# Nanobody variants against a RusA family endodeoxyribonuclease

Our target is a RusA family crossover junction endodeoxyribonuclease from Nocardiaceae.

Here is its sequence: MIQFFVAGHVGPQGSKSYKGHRGGKPVLVESSGRVKPWRAAVVAEALRHAGELLTGPVGVHAEFILPRPKSASAKAVISAARQIGDTDKLCRSTLDALSNVIYRDDCQVVDLRASKRVALPGETPGAHITITTVTEGASQ

And here is the starting nanobody, numbered sequentially along the chain: EVQLVESGGGLVQPGRSLTLSCAASGFEIRIIFMGWYRQAPGKQRELVAAIEGDGILYADSVKGRFTISRDNAKNSIYLQMNSLRPEDTALYYCAALPRSKKHAYWGQGTQVTVSS

Predicted structure:
Amino acid sequence: MIQFFVAGHVGPQGSKSYKGHRGGKPVLVESSGRVKPWRAAVVAEALRHAGELLTGPVGVHAEFILPRPKSASAKAVISAARQIGDTDKLCRSTLDALSNVIYRDDCQVVDLRASKRVALPGETPGAHITITTVTEGASQ
Amino acid sequence: EVQLVESGGGLVQPGRSLTLSCAASGFEIRIIFMGWYRQAPGKQRELVAAIEGDGILYADSVKGRFTISRDNAKNSIYLQMNSLRPEDTALYYCAALPRSKKHAYWGQGTQVTVSS
């Protein structure tokens, strides 16, 4: 079992934003500039916990802690709904960054659990990540 | 085989500066991540600074004092350490993740000691 926290502002991967038309065609761009810094943060922290690459099936649990809006009062409850990217896209950027650091390929992830929530006052935004090896049944 | 060689460590007084360097050798491949980590006695290894693509990260404890830079022609990174404090005393390690390799490589470390 490998457990760690990655501090940073999580960036969704694969999201596109409509920016209008040029020459009658829609213009779509990557909607988050946070993907590159987030991937770097995941790699940097995961390297502290890396050993031999895991080559068998793995489970991954990720708890995403989104940045608290600067305008929110310390007592406000801020909904994670409609905040920063879809949870599956946050997983995509995170799991891809773990490839060739913890495990060889994200196709090894056979059990994925994820959630997102907004940081409590004073809490560092980021992600709690847990990687476990999965033992297949005795009749394998 | 990839090798990482750190240099530039030493004994310095508080408030002084050092520059660490890390050279990657034994290959002709693009490196996608290089970084500095440090480990003080009895503590876990921690990130100091890293470059991944065009992204740069610093640990909060070193922001404004340390600067990471890269020389792609030499496959080398540098850590300029200014305003050194006794808390910066540690063994400093270089790490690299080449684009086409399946695992990270680590150097053997260079000692930095900050004391009066």
């Amino acid at each position: 079992m490998i457990q760690f926290f990655v501090a940073g502002h999580v960036g969704p991967q694969g999201s596109k934003s409509y920016k209008g038309h040029r020459g009658g065609k829609p213009v779509l761009v990557e909607s988050s500039g946070r993907v590159k810094p987030w991937r770097a943060a995941v790699v940097a922290e995961a390297l502290r916990h890396a050993g031999e690459l895991l080559t068998g099936p793995v489970g991954v649990h990720a708890e995403f802690i989104l940045p608290r809006p600067k305008s929110a009062s310390a007592k406000a409850v801020i909904s994670a709904a409609r905040q920063i990217g879809d949870t599956d896209k946050l997983c995509r950027s995170t799991l891809d960054a773990l490839s060739n650091v913890i495990y060889r390929d994200d196709c090894q992830v056979v059990d994925l659990r994820a959630s997102k929530r907004v940081a409590l006052p004073g809490e560092t935004p980021g992600a709690h990540i847990t990687i476990t090896t999965v033992t297949e049944g005795a009749s394998q | 085989e990839v090798q990482l060689v750190e240099s530039g460590g030493g004994l310095v007084q508080p408030g002084r500066s050092l520059t660490l360097s890390c050279a990657a050798s034994g290959f002709e491949i693009r490196i996608i991540f290089m970084g500095w980590y440090r480990q003080a006695p009895g503590k876990q290894r921690e990130l100091v600074a890293a470059i991944e693509g065009d992204g740069i990260l610093y640990a909060d404890s070193v922001k404004g004092r340390f600067t990471i830079s890269r020389d792609n022609a030499k496959n080398s990174i540098y850590l300029q350490m200014n305003s050194l404090r006794p808390e910066d005393t540690a063994l400093y390690y270089c790490a690299a993740l080449p684009r086409s390799k399946k695992h990270a490589y680590w150097g053997q470390g260079t000692q930095v000691t900050v004391s009066s």

Every structure and binding outcome we discuss comes from computation, not from measurement.

## 1. E52V, K102M, H103S and A104M

We begin with E52V in the binder's CDR2 loop, together with K102M, H103S and A104M in CDR3. Predicted affinity stands below that of the starting design, which remains our baseline. In the baseline, E52 rests against target A40, while the CDR3 residues graze target L47, L53, N100 and R104. The mutant cannot be placed reliably on the target, and we cannot say which change is responsible.

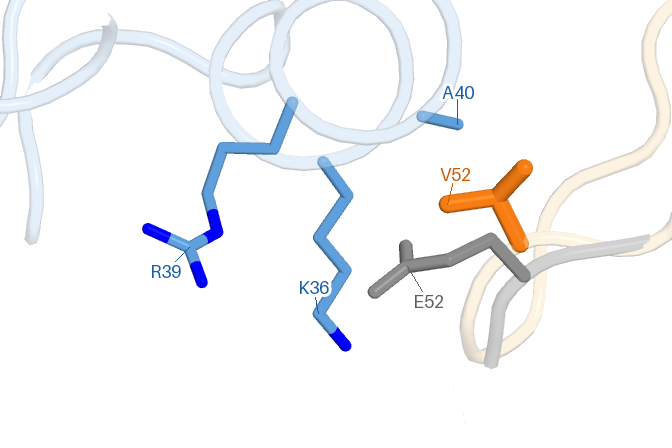
E52V near target K36, R39 and A40, with the mutant laid onto the baseline pose, the old side chain gray, the new one orange and the target residues blue. In every panel, a dashed line is a polar contact in that particular model; the text follows the consensus of the predictions, so the two can differ.

## 2. F33S

Of the baseline and the F33S mutant, the better predicted binder is the baseline. Binder F33, in CDR1, lays its ring against target V43, A44 and L47, a nonpolar patch on a helix. With serine, no convincing complex emerges. A small polar side chain presumably leaves that patch uncovered.

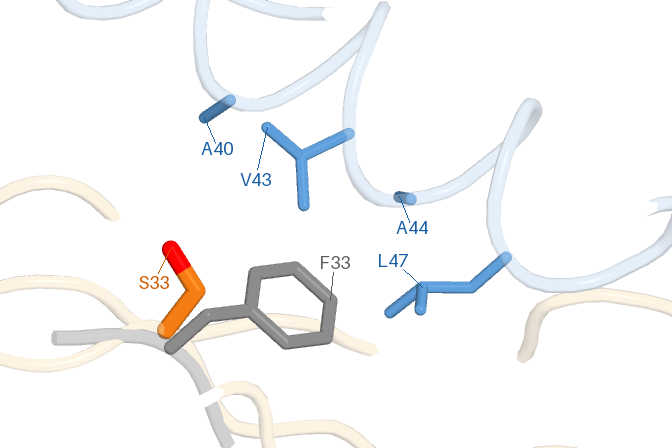
F33S laid onto the baseline pose, beside target A40, V43, A44 and L47.

## 3. I29V

I29V likely makes the binder neither tighter nor looser in the model. This CDR1 isoleucine has no consistent contact with the target, so trimming one carbon plausibly costs little, although the mutant's placement is uncertain. We keep the baseline.

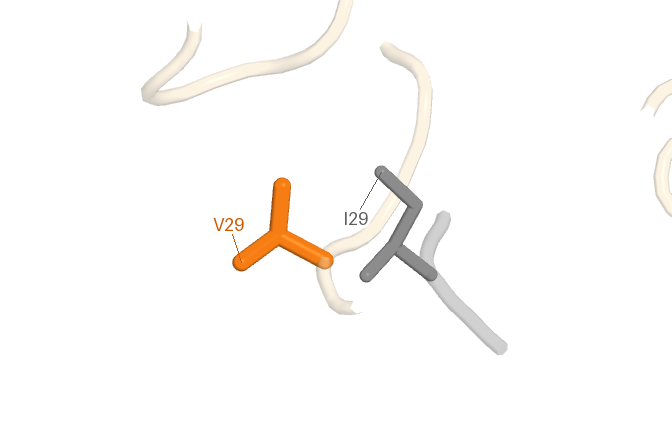
I29V, with no target residue close enough to be drawn.

## 4. L97D

L97D may render the binder less potent at binding, according to the prediction. Binder L97, in CDR3, brushes target V43, N100 and V101, and the aspartate version has no dependable binding geometry. Think about those neighbors: valines offer nothing to a carboxylate that has to shed water, which could explain the loss.

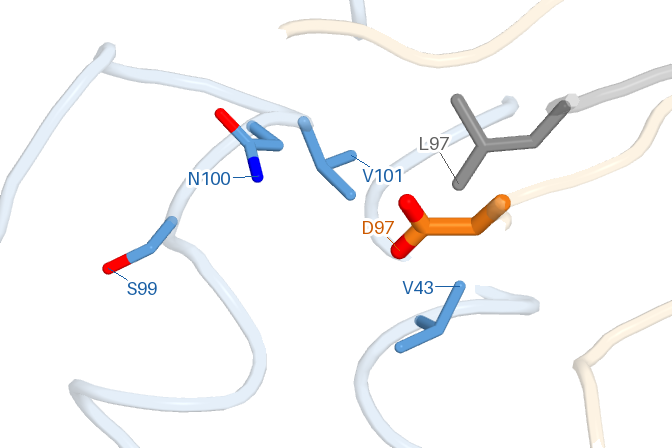
L97D beside target V43, S99, N100 and V101.

## 5. F33I, E52F, D54Y and K102E

Modeling suggests that, upon F33I, E52F, D54Y and K102E, the binder loses affinity. The changes remove the ring covering target V43, A44 and L47, and the acid that forms a salt bridge with target K36. They also add bulk beside target A40 and reverse a charge in CDR3. Any of these could matter, and we have no trustworthy pose to examine.

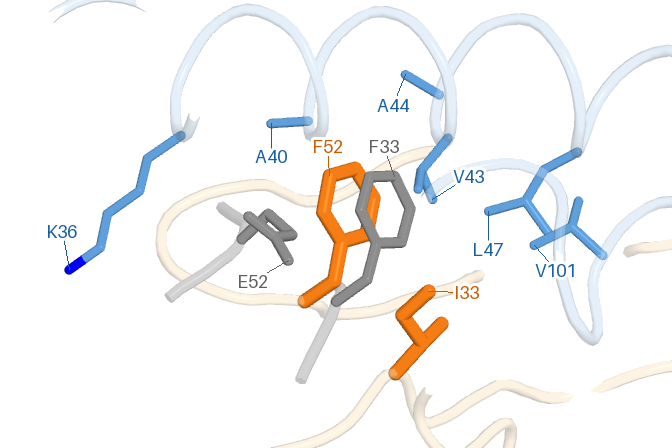
F33I and E52F with target K36, A40, V43, A44, L47 and V101.

## 6. E52R

E52R appears detrimental to predicted binding. Binder E52 lies against target A40, one helical turn from target K36. Arginine is longer and oppositely charged, so perhaps this neighborhood prefers an acid. That is only an inference, because the model does not settle on a position for the mutant.

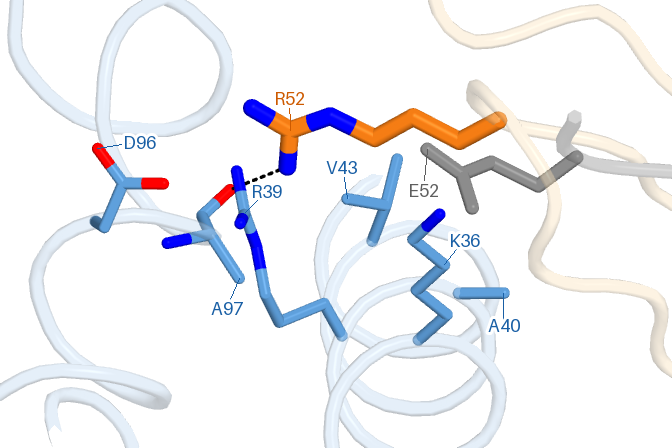
E52R among target K36, R39, A40, V43, D96 and A97.

## 7. A104P

After A104P, predicted affinity stands above that of the baseline. The CDR3 alanine only just reaches target L47, whereas proline sits snugly against it. Proline brings extra nonpolar surface and restricts the backbone, and either could help in this version of the binder. We carry A104P forward into the new baseline.

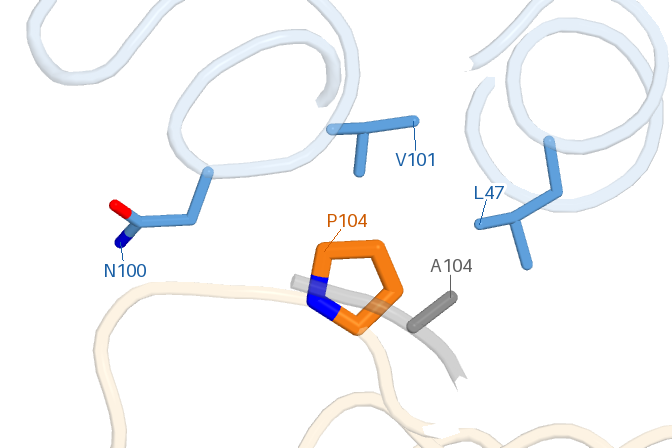
A104P beside target L47, N100 and V101.

## 8. E52A

Between the new baseline and its E52A mutant, the baseline is expected to bind better. Here E52 only skims target A40. Alanine actually fits against it more closely, and binder D54 gains packing and a salt bridge with target K36. But the whole binder shifts: its F33 loses packing with target A40, its Y37 with target L47, and its L97 with target V43. Those nonpolar losses seem to outweigh the gains.

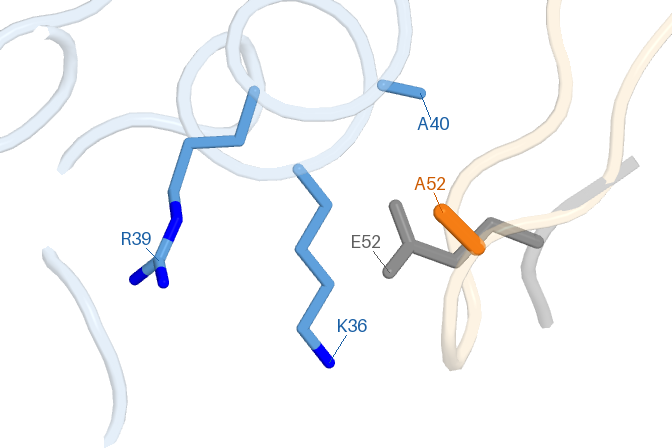
E52A beside target K36, R39 and A40.

## 9. L97F

L97F is predicted to make this a far looser binder. In the current baseline, binder L97 nestles against target V43, N100 and V101; with phenylalanine, we get no reliable complex. Recall that aspartate also fares poorly here. Being nonpolar is apparently not enough, and the site may need leucine's size and shape as well.

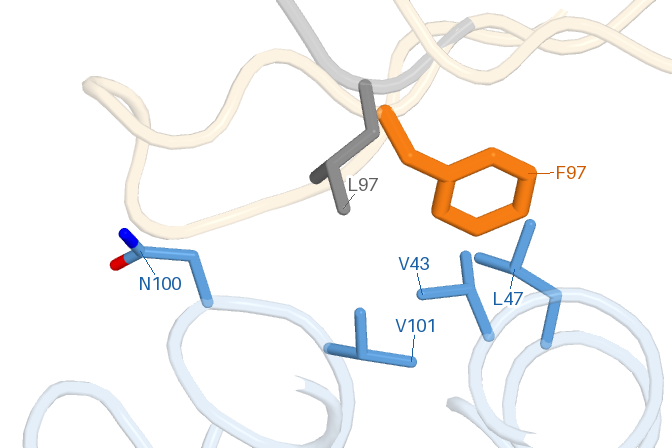
L97F laid onto the baseline pose, with target V43, L47, N100 and V101.

## 10. E52W, L57W, K101L and H103N

Together, E52W, L57W, K101L and H103N may leave the binder far less potent at binding, the model says. Binder L57 normally lies on target A40 and A41, with E52 lightly touching A40, while binder K101 and H103 make glancing contact around target N100. Two tryptophans might crowd the helix, but the mutant's pose is unresolved and no single change can take the blame.

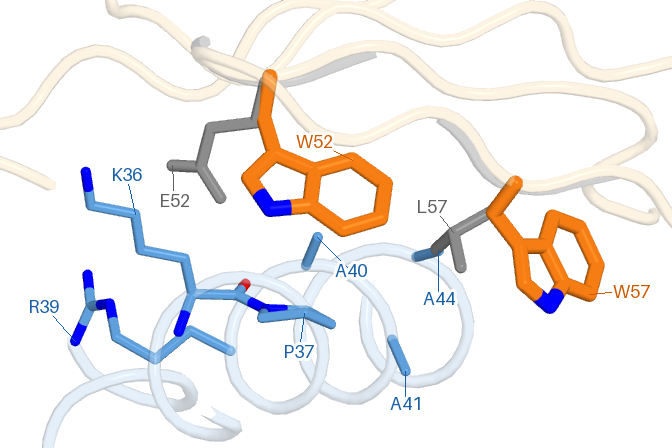
E52W and L57W laid onto the baseline pose, near target K36, P37, R39, A40, A41 and A44.

## 11. H103Y

Upon H103Y, modeling suggests, the binder loses affinity. The histidine grazes target L53 and N100, while tyrosine grazes only L53. Elsewhere, binder E52 gains a salt bridge with target R39, and binder F33 loses its packing with target A40. As with E52A, an added charge pair does not seem to make up for poorer packing.

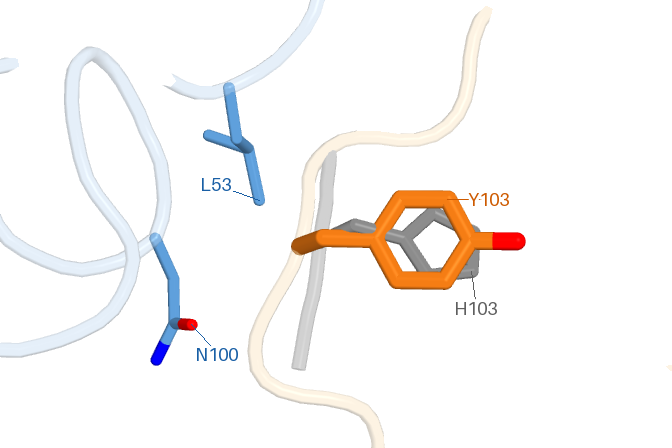
H103Y near target L53 and N100, with the baseline laid onto the mutant's pose.

## 12. F33I

F33I, now on its own, appears severely detrimental to modeled binding. The baseline's ring spans target A40, V43, A44 and L47, about two turns of helix. Isoleucine is also hydrophobic, yet it yields no credible pose. Our inference is that a shorter, branched side chain cannot cover the same ground.

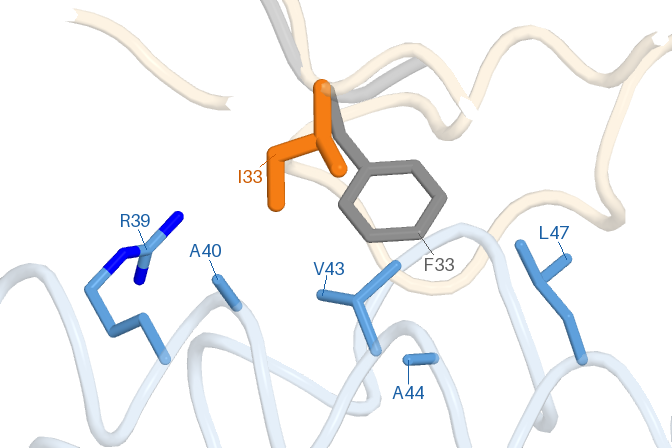
F33I laid onto the baseline pose, with target R39, A40, V43, A44 and L47.

## 13. F33N

Computed affinity after F33N stands far below that of the baseline. Asparagine offers a small polar amide to the same stretch, target A40 through L47, and the model again cannot place the binder with confidence. Like serine, it probably lacks both the reach and the nonpolar surface this patch calls for.

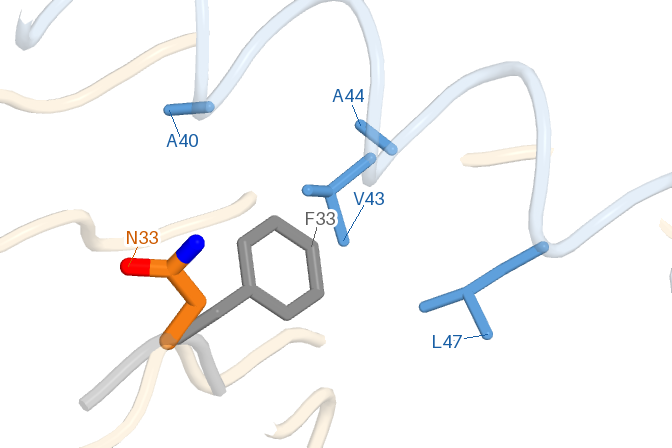
F33N laid onto the baseline pose, with target A40, V43, A44 and L47.

## 14. G55I

Of the baseline and the G55I mutant, the better predicted binder is the mutant, by a wide margin. This CDR2 glycine has no side chain and no lasting target contact. Isoleucine reaches target P37 and packs against its ring. The pose also shifts, and binder R45, in the framework, gains a hydrogen bond to the backbone of target L47. Both the new nonpolar contact and the repositioning may contribute. Our baseline now carries A104P and G55I.

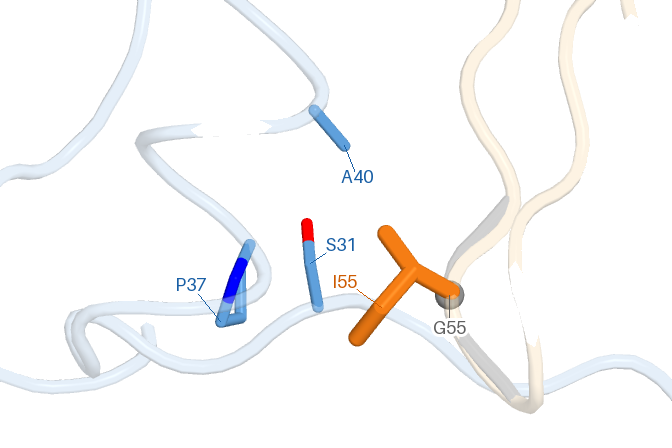
G55I near target S31, P37 and A40, with the previous baseline laid onto the mutant's pose.

## 15. E28T, I31G, D54S and H103R

E28T, I31G, D54S and H103R together likely make a tighter binder, going by the prediction. The contacts do not tell us why. Binder positions 28, 31 and 54 have no persistent target contact before or after, and arginine at 103 brushes target L53 and N100 just as histidine does. All four changes join the baseline, with the credit going to the group.

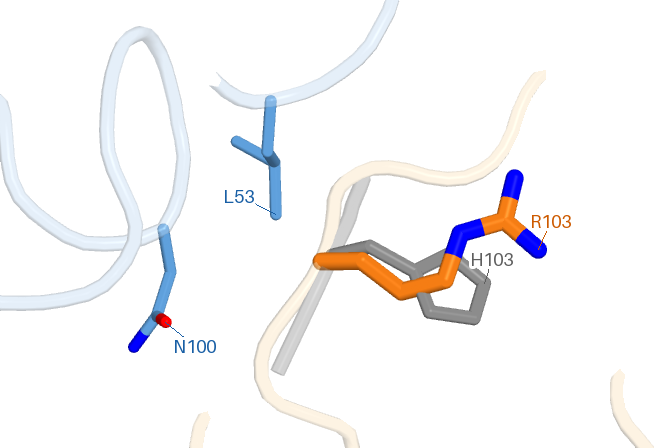
H103R beside target L53 and N100.

## 16. P104A

P104A, which restores the original alanine, may leave the binder about equally potent in predicted binding. Proline's packing against target L47 gives way to a hydrogen bond between the backbones of binder A104 and target N100. Binder R99 also gains a hydrogen bond to the backbone of target S99, but comes close to the similarly charged target R39. These effects may roughly cancel, suggesting that proline's advantage depends on the surrounding sequence. The baseline keeps P104.

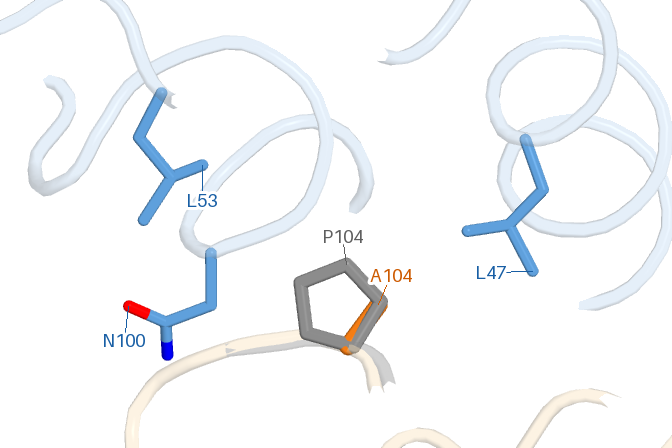
P104A beside target L47, L53 and N100.

## 17. F33G, E52I, L97I and P104L

With F33G, E52I, L97I and P104L, modeling suggests that the binder loses a great deal of affinity. Glycine removes the ring lying along the target helix. The other changes alter the side chains facing target A40, the V43, N100 and V101 cluster, and L47. No well-defined complex results. Losing F33 is a reasonable suspect, given the single changes there, but this mutant does not isolate it.

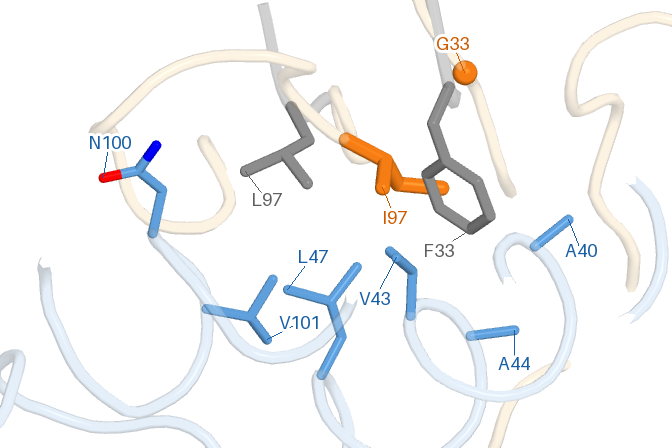
L97I and F33G laid onto the baseline pose, with target A40, V43, A44, L47, N100 and V101.

## 18. F33M

F33M appears detrimental to computed binding. Methionine keeps contact with target A40 and V43 but gives up A44 and L47. Binder R45 also loses its hydrogen bond to the backbone of target L47, and binder L97 its packing with target N100. A flexible nonpolar chain seems to do only part of the ring's job, so F33 stays.

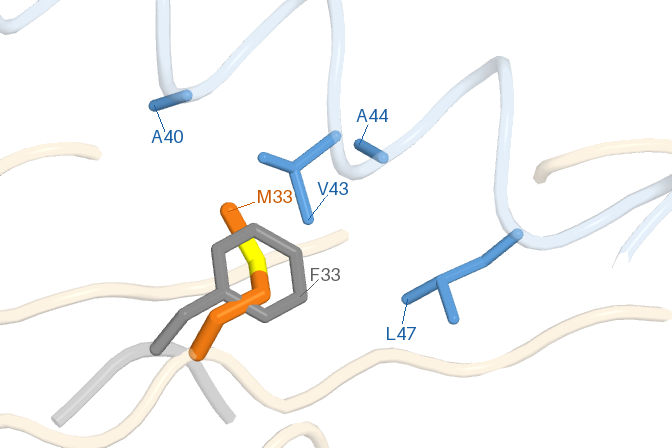
F33M beside target A40, V43, A44 and L47.

## The design and the target's preferences

The best design overall is mutant 15, which is predicted to bind far better than the start. It carries E28T, I31G, D54S, G55I, H103R and A104P.

Here is its sequence: EVQLVESGGGLVQPGRSLTLSCAASGFTIRGIFMGWYRQAPGKQRELVAAIEGSIILYADSVKGRFTISRDNAKNSIYLQMNSLRPEDTALYYCAALPRSKKRPYWGQGTQVTVSS

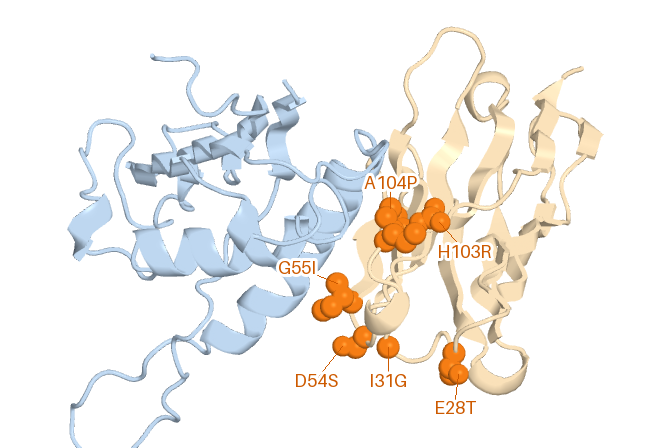
The whole final complex, with the target pale blue, the binder pale orange and the side chains that differ from the start as orange spheres.

So what does this target want? The predictions favor well-fitted nonpolar side chains along its helical face from K36 to R48. At binder position 33 they favor phenylalanine, covering target A40, V43, A44 and L47. At 97 they favor leucine, fitted against target V43, N100 and V101. In CDR2, isoleucine at 55 extends the interface to target K36 and P37, while L57 rests on target A40. Proline at 104 meets target L47, although alanine does about as well in the final sequence.

The framework takes part too. Binder Y37 lies against target A44, L47 and R48 and hydrogen bonds to the backbone of A44. Binder R45 hydrogen bonds to the backbone of target L47, R48 and A50. The binder's own L47 contacts target A44, and its W106 contacts target L47. None of these positions is varied here, so the case for keeping them rests on the modeled structure alone.

Finally, the predictions favor keeping glutamate at binder position 52, despite its light contact. They argue against smaller or polar replacements at 33, aspartate or phenylalanine at 97, and tyrosine at 103. And where a mutant gains a salt bridge while losing packing along the helix, they favor the design that keeps the packing.